Target, an Hpt domain-containing protein from Vibrio: PADMQHHMATVYLETMTEDLEALKAHLHEPKHLLQTVHKIKGGLAQIGLERIHQSALLTEQLGRSDSPLYQTALERLITDLELSVNDVHHWVTQHT

Starting nanobody (VHH), numbered sequentially: QVQLVESGGGVVQTGDSLMLSCTVSGHISILRSIGWFRQTPRKQREFVAAIRIITDRTIYGNSVKGRFTVSRDNAKNMVYLRMNSLKPEDTAVYFCAVLRYLLDDIDPAAQADYWGQGTQVTVSS

Backbone model:
Amino acid sequence: PADMQHHMATVYLETMTEDLEALKAHLHEPKHLLQTVHKIKGGLAQIGLERIHQSALLTEQLGRSDSPLYQTALERLITDLELSVNDVHHWVTQHT
Amino acid sequence: QVQLVESGGGVVQTGDSLMLSCTVSGHISILRSIGWFRQTPRKQREFVAAIRIITDRTIYGNSVKGRFTVSRDNAKNMVYLRMNSLKPEDTAVYFCAVLRYLLDDIDPAAQADYWGQGTQVTVSS
């Protein structure tokens, strides 16, 4: 239903905006972001952003294994999250 | 139980216009996109156009950009593909599909979860 979609979109914006800012602010210390990535992964699964959820899953795995690809994966995740946050924000502002 | 049904296909002449319709039934998240694809025998399905449900932003394949327009009527659960300046090369079976949230996708067909049955468009010389 429309009320449920609006509620989920609002919750996504509130929680993901904070987590996204944390990723961006601490990108220079990526080891400290594993808990944030884990939280983001959970939120993405709840809203059905399967492609970005898989990106978060891979990012988490790369971080836990100290892969040299971890930084690049974080940057890609940030880009994808920004796109989705912008889209959802636009939708919410048009559906008061 | 999402279903898609295409309509509006037919035989037209080079230079004609034609509008295809896709009726979408069932619940679809605002985070999905609706796409149009086309296929000729012995070729992979070619991406034609897509529309993001959440923003109504549209994306076009290079071969149809400037000639085709995708649009949506939310009240009727319809997605349209208006095809102008048709060429024999546009002859194909056209499919609509429900796509996952699109990112920077090289192969949008890989993101399709539901497909319609297709409608034939034939463009004569």

All structures and binding outcomes here were computed, and none was measured.

## Design 1: Ile28→Arg, Arg52→Lys

The binder's Ile28 (CDR1) had no steady contact, while its Arg52 (CDR2) formed a salt bridge with target Asp87. Predicted affinity after these replacements stood far below that of the starting nanobody, which remained the working design. No reliable pose emerged. Lysine preserves the charge at 52, so the new arginine may have been the greater disturbance.

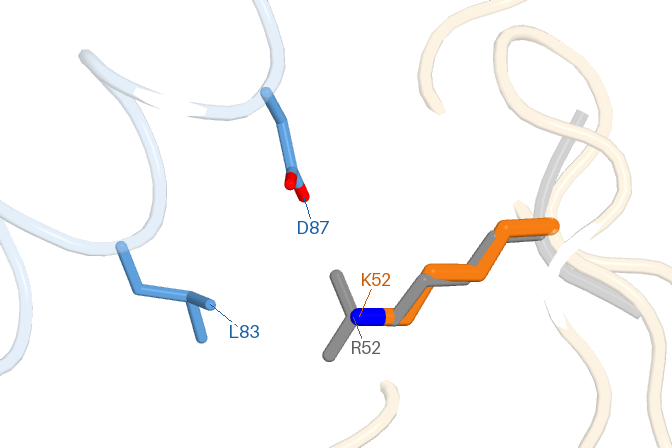
Arg52→Lys overlaid on the earlier pose near target Leu83 and Asp87, with the old side chain gray, the new one orange and target residues blue. Here and below, any dashes link polar atoms that lie close in one sampled model; the description keeps to bonds found in a majority of the models.

## Design 2: Ile30→Phe, Ile53→Leu

Ile30 (CDR1) lay against target Trp91 and hydrogen-bonded through its backbone to Gln5; Ile53 (CDR2) had no stable partner. Under these replacements, predicted affinity moved upward, and this became the working design. Phe30 kept both interactions and also packed against Gln5, while Leu53 stayed unengaged. The larger ring plausibly covered this helical surface better, though its effect was not isolated.

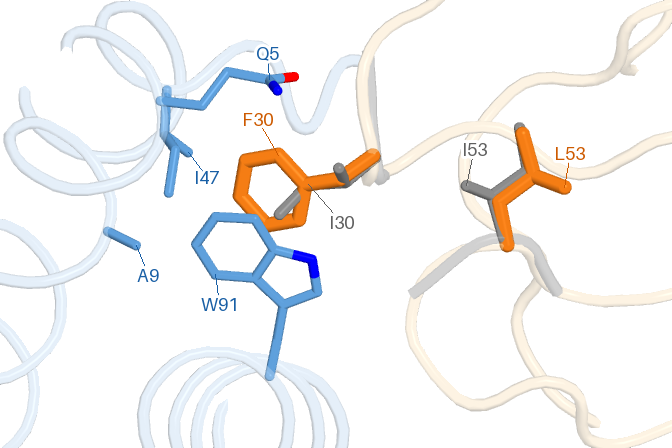
Ile30→Phe and Ile53→Leu with target Gln5, Ala9, Ile47 and Trp91.

## Design 3: Ser29→Thr, Gln111→Asn

Ser29 (CDR1) grazed target Gln5, and Gln111 (CDR3) rested on target Arg51. Following these replacements, the modelled complex was far less stable, and both were dropped. Thr29 still grazed Gln5, and Asn111 both packed against and hydrogen-bonded to Arg51, so the contacts did not explain the loss.

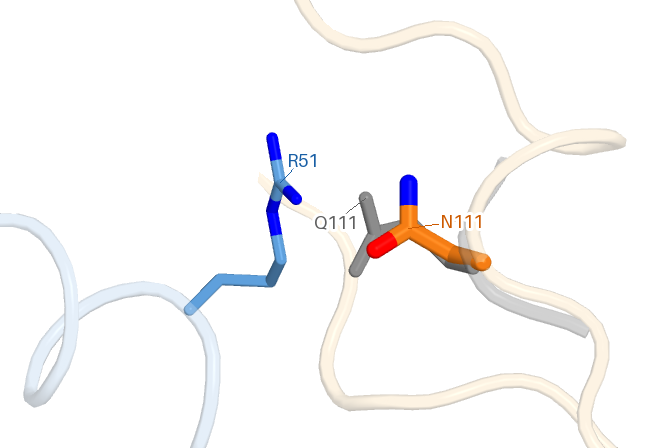
Gln111→Asn beside target Arg51.

## Design 4: Tyr101→Arg

Tyr101 (CDR3) nestled among target Leu49, Ile52, Leu83, Ser84 and Asp87, hydrogen-bonding to Asp87 and the backbone of Leu83 and Ser84. Computed affinity afterwards stood far below the working design's, so tyrosine stayed. The variant had no dependable pose. A flexible, charged side chain probably suited this partly hydrophobic site poorly, even with Asp87 nearby.

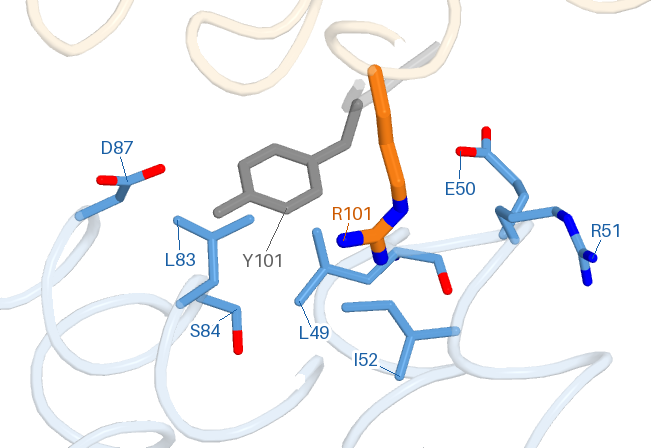
Tyr101→Arg overlaid on the earlier pose near target Leu49, Ile52, Leu83 and Asp87.

## Design 5: Ser29→His, Leu102→Arg

Ser29 brushed target Gln5, and Leu102 (CDR3) brushed target Leu83. With these replacements, expected affinity fell sharply, and neither was kept. The binder could not be placed with confidence. Added bulk in CDR1 or charge beside a hydrophobic residue could have been responsible.

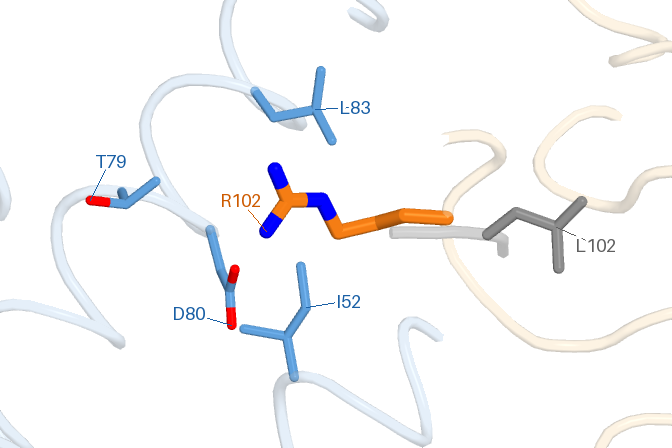
Leu102→Arg overlaid on the earlier pose near target Ile52, Asp80 and Leu83.

## Design 6: His27→Ile, Leu103→Tyr

His27 (CDR1) made glancing contact with target Pro1 and Gln5, while Leu103 (CDR3) packed against target Ile52 and Asp80. The resulting complex was predicted to be much less stable, and the pair was discarded. Its pose was uncertain. Tyrosine may have been too large for the leucine's site, although Ile27 could also have contributed.

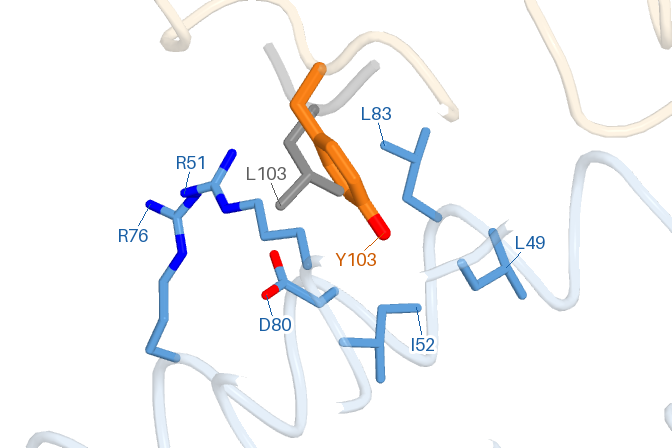
Leu103→Tyr with target Arg51, Ile52, Asp80 and Leu83.

## Design 7: Tyr101→Phe

This replacement removed only the hydroxyl from Tyr101, which hydrogen-bonded to target Leu83, Ser84 and Asp87. Predicted affinity stood far below the working design's, and tyrosine was retained. No convincing pose was found. Together with the arginine variant, this suggested that the site needed both a ring and a precisely placed hydrogen-bonding group.

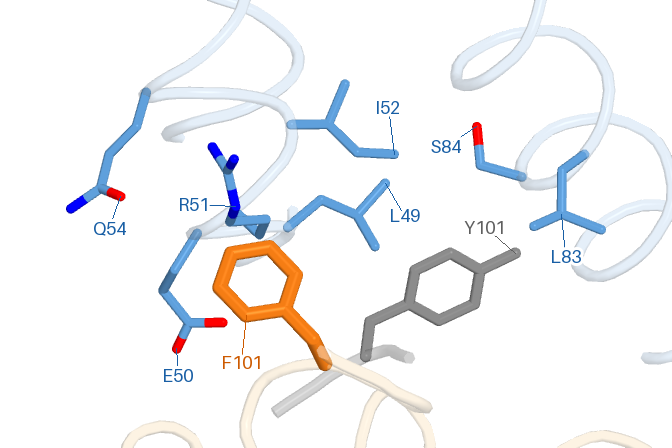
Tyr101→Phe overlaid on the earlier pose near target Leu49, Ile52, Leu83 and Ser84.

## Design 8: Arg100→Lys, Leu103→Phe

Arg100 (CDR3) leaned on target Glu50, and Leu103 on target Ile52 and Asp80. Under these replacements, computed affinity moved downward, and the working design was unchanged. Lys100 had no lasting contact, while Phe103 touched Arg51, Ile52, Asp80 and Leu83. The ring may have fitted poorly despite its wider reach, or the lost Glu50 contact may have mattered here.

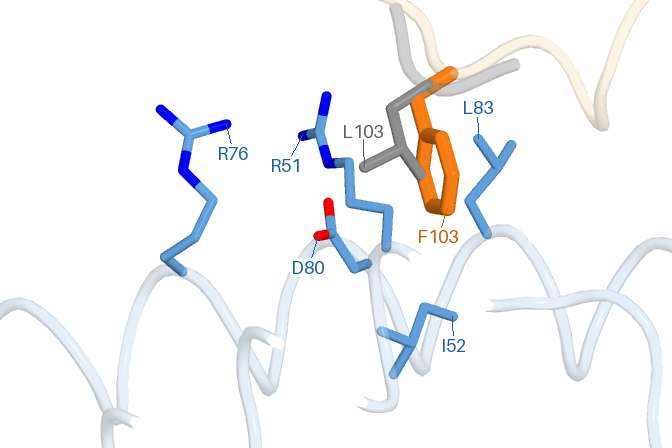
Leu103→Phe with target Arg51, Ile52, Asp80 and Leu83.

## Design 9: Phe30→Val

Phe30 packed against target Gln5 and Trp91, with a backbone hydrogen bond to Gln5. Following its replacement, the modelled complex was far less stable, so phenylalanine stayed. The binder lacked a well-defined pose. Valine, smaller even than the original isoleucine, was probably too short to cover this patch.

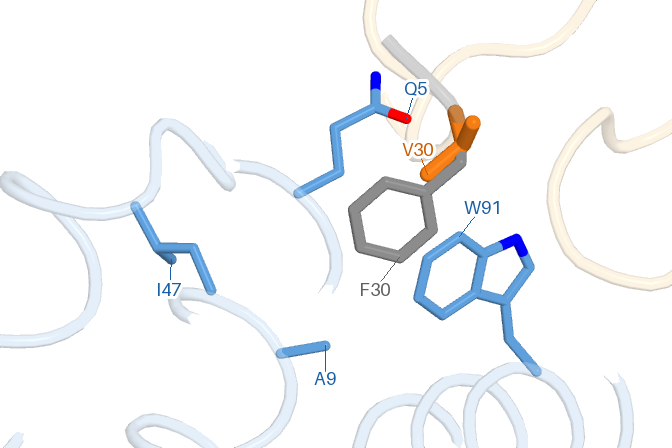
Phe30→Val with target Gln5, Ala9, Ile47 and Trp91.

## Design 10: Phe30→Val, Asp104→Ala

The same replacement of Phe30, the partner of target Gln5 and Trp91, was paired with one at Asp104 (CDR3), which had no steady contact. Predicted affinity stood below the working design's, and neither was adopted. The binder docked differently, with Val30 on target His89 and Ala104 unengaged. The drop was milder than with valine alone, but the original binding mode was not restored.

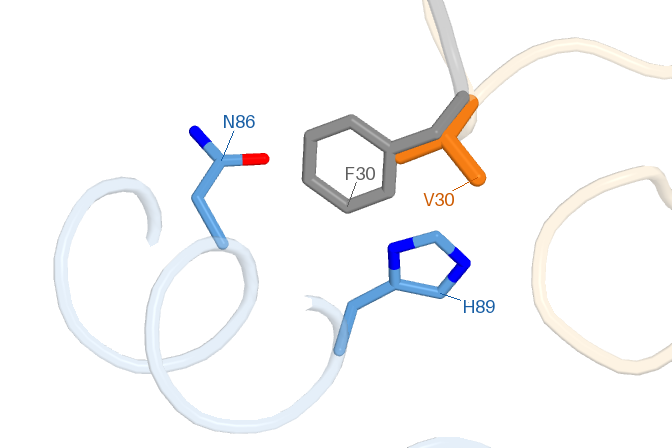
Phe30→Val near target Asn86 and His89, with the old binder overlaid on the new pose.

## Design 11: Phe30→Leu, Ile106→Thr

Phe30 covered target Gln5 and Trp91, whereas Ile106 (CDR3) made no consistent contact. Under these replacements, expected affinity dropped steeply, and both were set aside. No trustworthy pose resulted. Leucine may have matched the patch less well than a flat ring, or threonine may have altered the CDR3 loop.

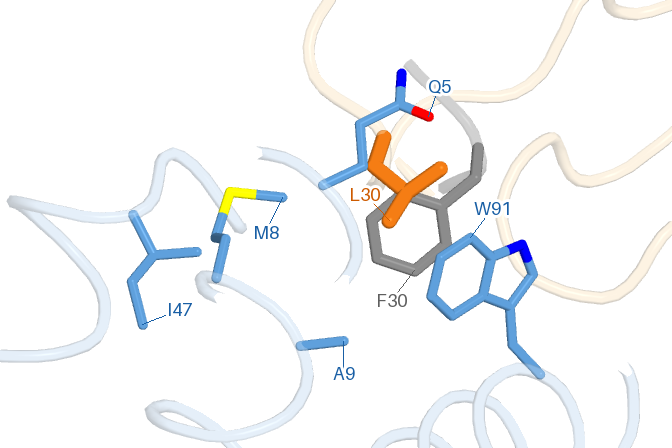
Phe30→Leu with target Gln5, Met8, Ala9 and Trp91.

## Design 12: His27→Trp

His27 lightly touched Pro1 and Gln5 at the target's N-terminal end. Following this replacement, the complex was predicted to be more stable, and it became the working design. Trp27 only skimmed Gln5, and the binder's Arg32 lost a salt bridge with target Glu50. The contacts left the gain unexplained, though the larger ring may have helped CDR1 settle.

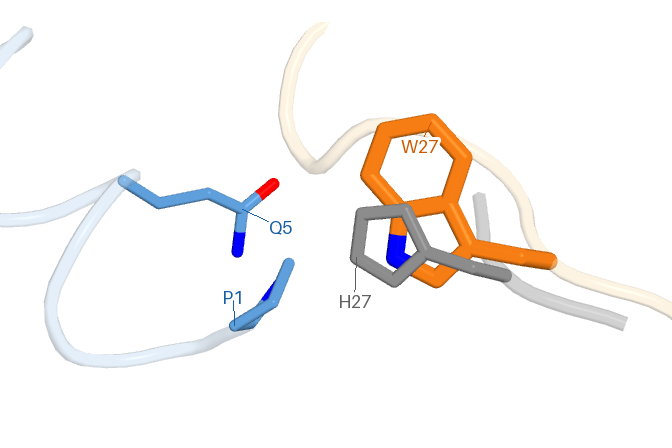
His27→Trp beside target Pro1 and Gln5.

## Design 13: Phe30→Val, Ile54→Leu

Phe30 now packed against target Gln5, Ala9 and Trp91, and Ile54 (CDR2) against target Asp87, Val88 and Trp91. Computed affinity after these replacements stood far below the working design's, and both were rejected. The pose was unresolved. Valine had been damaging alone, so little could be inferred about Leu54.

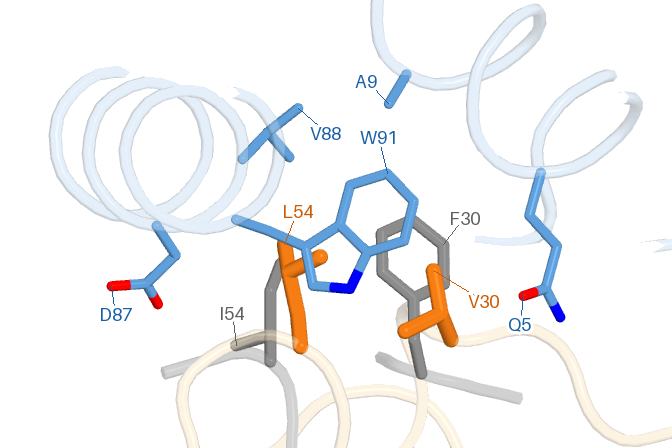
Ile54→Leu and Phe30→Val with target Gln5, Ala9, Asp87, Val88 and Trp91.

## Design 14: Ile54→Phe, Asp105→Glu

Ile54 sat against target Asp87, Val88 and Trp91, while Asp105 (CDR3) formed a salt bridge with target Arg51. With these replacements, predicted affinity fell greatly, and neither was carried forward. No credible pose was obtained. Both side chains grew, so crowding near Trp91 or a misaligned salt bridge was plausible.

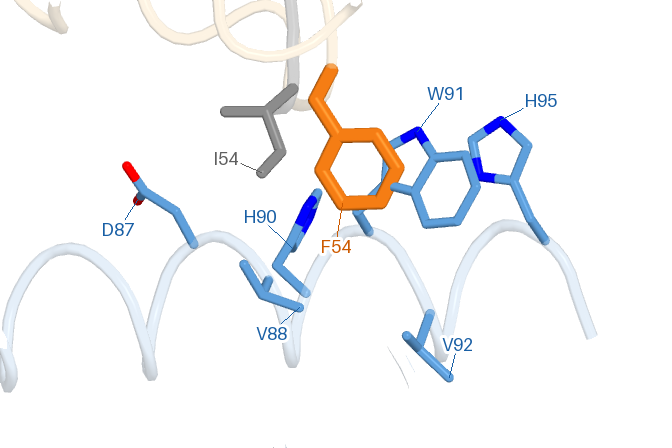
Ile54→Phe overlaid on the earlier pose near target Asp87, Val88, His90 and Trp91.

## Design 15: Phe30→Tyr, Leu103→Val

Phe30 contacted target Gln5, Ala9 and Trp91, and Leu103 contacted target Arg51, Ile52 and Asp80. Following these replacements, the modelled complex was much less stable, and the working design stood. The binder shifted: Tyr30 hydrogen-bonded to target Asn86 and packed against it and His89, while Val103 met Glu21. An added hydroxyl at 30 or a shorter chain at 103 may have spoiled the original fit.

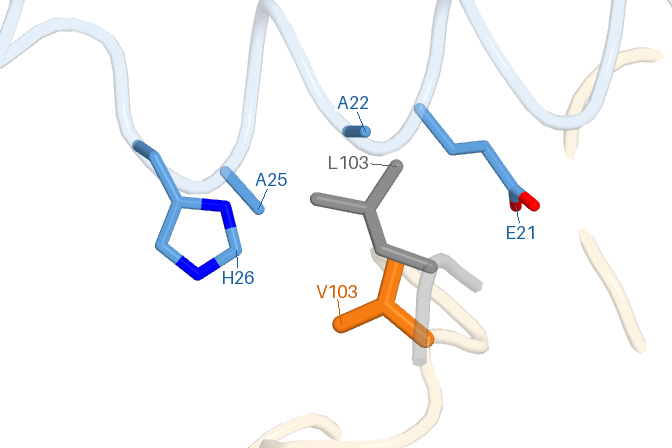
Leu103→Val near target Glu21, Ala22, Ala25 and His26, with the old binder overlaid on the new pose.

## Design 16: Arg52→Lys, Arg100→Lys

The binder's Arg52 formed a salt bridge with target Asp87, while Arg100 formed one with target Glu50 and packed against Arg51. Predicted affinity after these replacements stood above the working design's, and both were carried forward. Lys52 kept its salt bridge; Lys100 kept only the Arg51 packing. The contacts offered no clear reason for the gain. Both lysines had appeared in weaker designs, suggesting that the accompanying replacements or the background had mattered there.

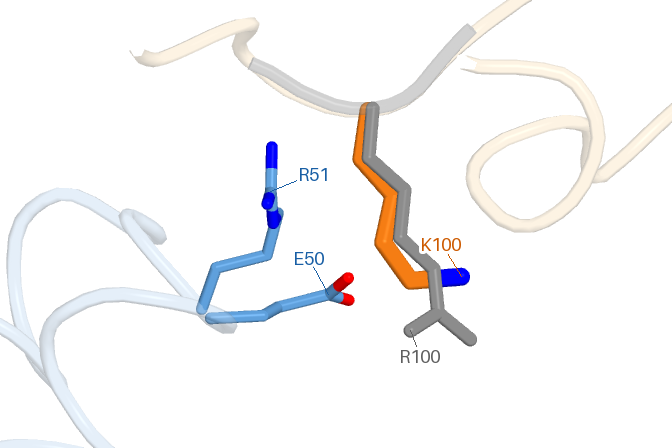
Arg100→Lys beside target Glu50 and Arg51.

## Design 17: Phe30→Tyr, Thr55→Ile

Phe30 lay on target Gln5, Ala9 and Trp91, and Thr55 (CDR2) on target Asp87 and His90. Under these replacements, computed affinity moved far downward, and both were dropped. The binder relocated, with Tyr30 at target Asn86 and His89, and Ile55 on Thr10, Leu13 and Glu14. Both Tyr30 designs changed pose, hinting that the hydroxyl was unwelcome, though it was never tested alone.

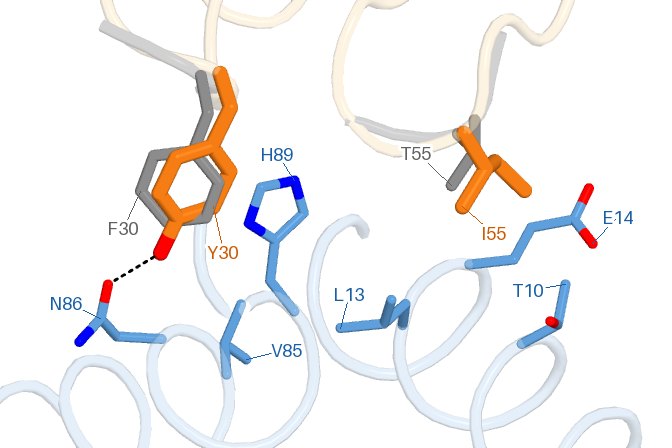
Phe30→Tyr and Thr55→Ile near target Thr10, Leu13, Glu14, Asn86 and His89, with the old binder overlaid on the new pose.

## Design 18: Ile28→Ser, Lys100→Ser

Ile28 grazed target Gln5, and Lys100 packed against target Arg51. Following these replacements, the complex was predicted to be far less stable, and neither was kept. Ser28 lost contact. Ser100 and the backbone of binder Ala110 gained hydrogen bonds to Arg51, but Tyr101's backbone hydrogen bond, Leu103's packing and Asp105's salt bridge to that arginine all disappeared. A long side chain at 100 may have helped hold this network together.

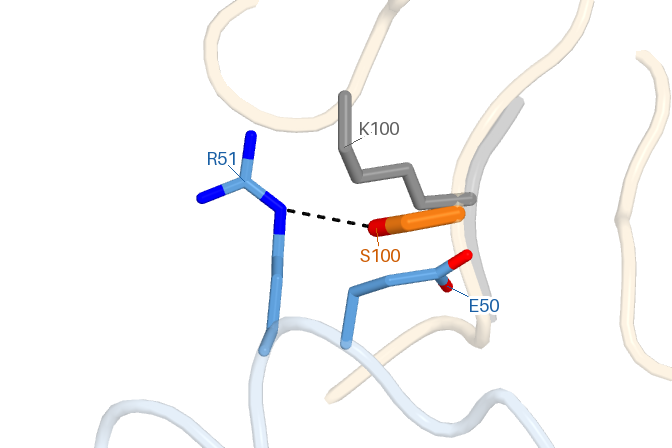
Lys100→Ser beside target Glu50 and Arg51.

## Final design and target preferences

Design 16 was the best overall, with a confidently modelled interface and predicted binding far stronger than at the start. It carried His27→Trp, Ile30→Phe, Arg52→Lys, Ile53→Leu and Arg100→Lys.

Final sequence: QVQLVESGGGVVQTGDSLMLSCTVSGWISFLRSIGWFRQTPRKQREFVAAIKLITDRTIYGNSVKGRFTVSRDNAKNMVYLRMNSLKPEDTAVYFCAVLKYLLDDIDPAAQADYWGQGTQVTVSS

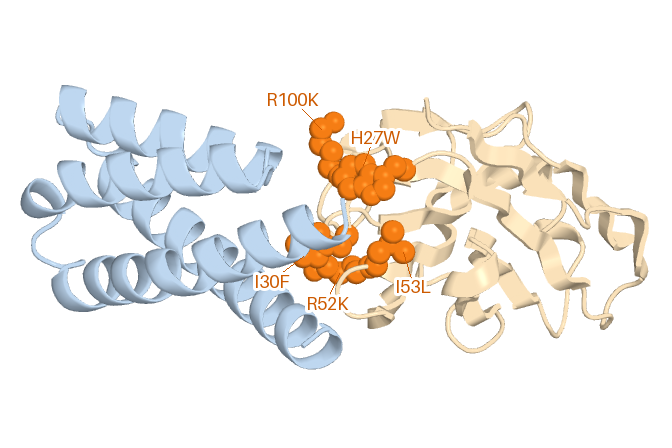
The final complex, with the target pale blue, the binder pale orange and side chains that differ from the start as orange spheres.

In CDR3, the predictions favored Tyr101, with ring and hydroxyl intact, among target Leu49, Ile52, Leu83, Ser84 and Asp87. Around target Arg51 they favored a long basic side chain at binder position 100, a medium aliphatic one such as Leu103, acidic Asp105 and polar Gln111. The binder's Asp104 also paired with target Arg76.

In CDR1, they favored Phe30 against target Gln5, Ala9 and Trp91, and Trp27 near Pro1 and Gln5, while Leu31 covered Ile47 and Leu49. In CDR2, the best design had a positive charge at 52 for target Asp87, Ile54 against Val88 and Trp91, and Thr55 by His90.

The predictions argued most directly against replacing Tyr101 or shrinking position 30 to valine. On evidence from paired replacements only, they also disfavored tyrosine at 30, aromatic rings at 54 or 103, and changes that disrupted the network around target Arg51.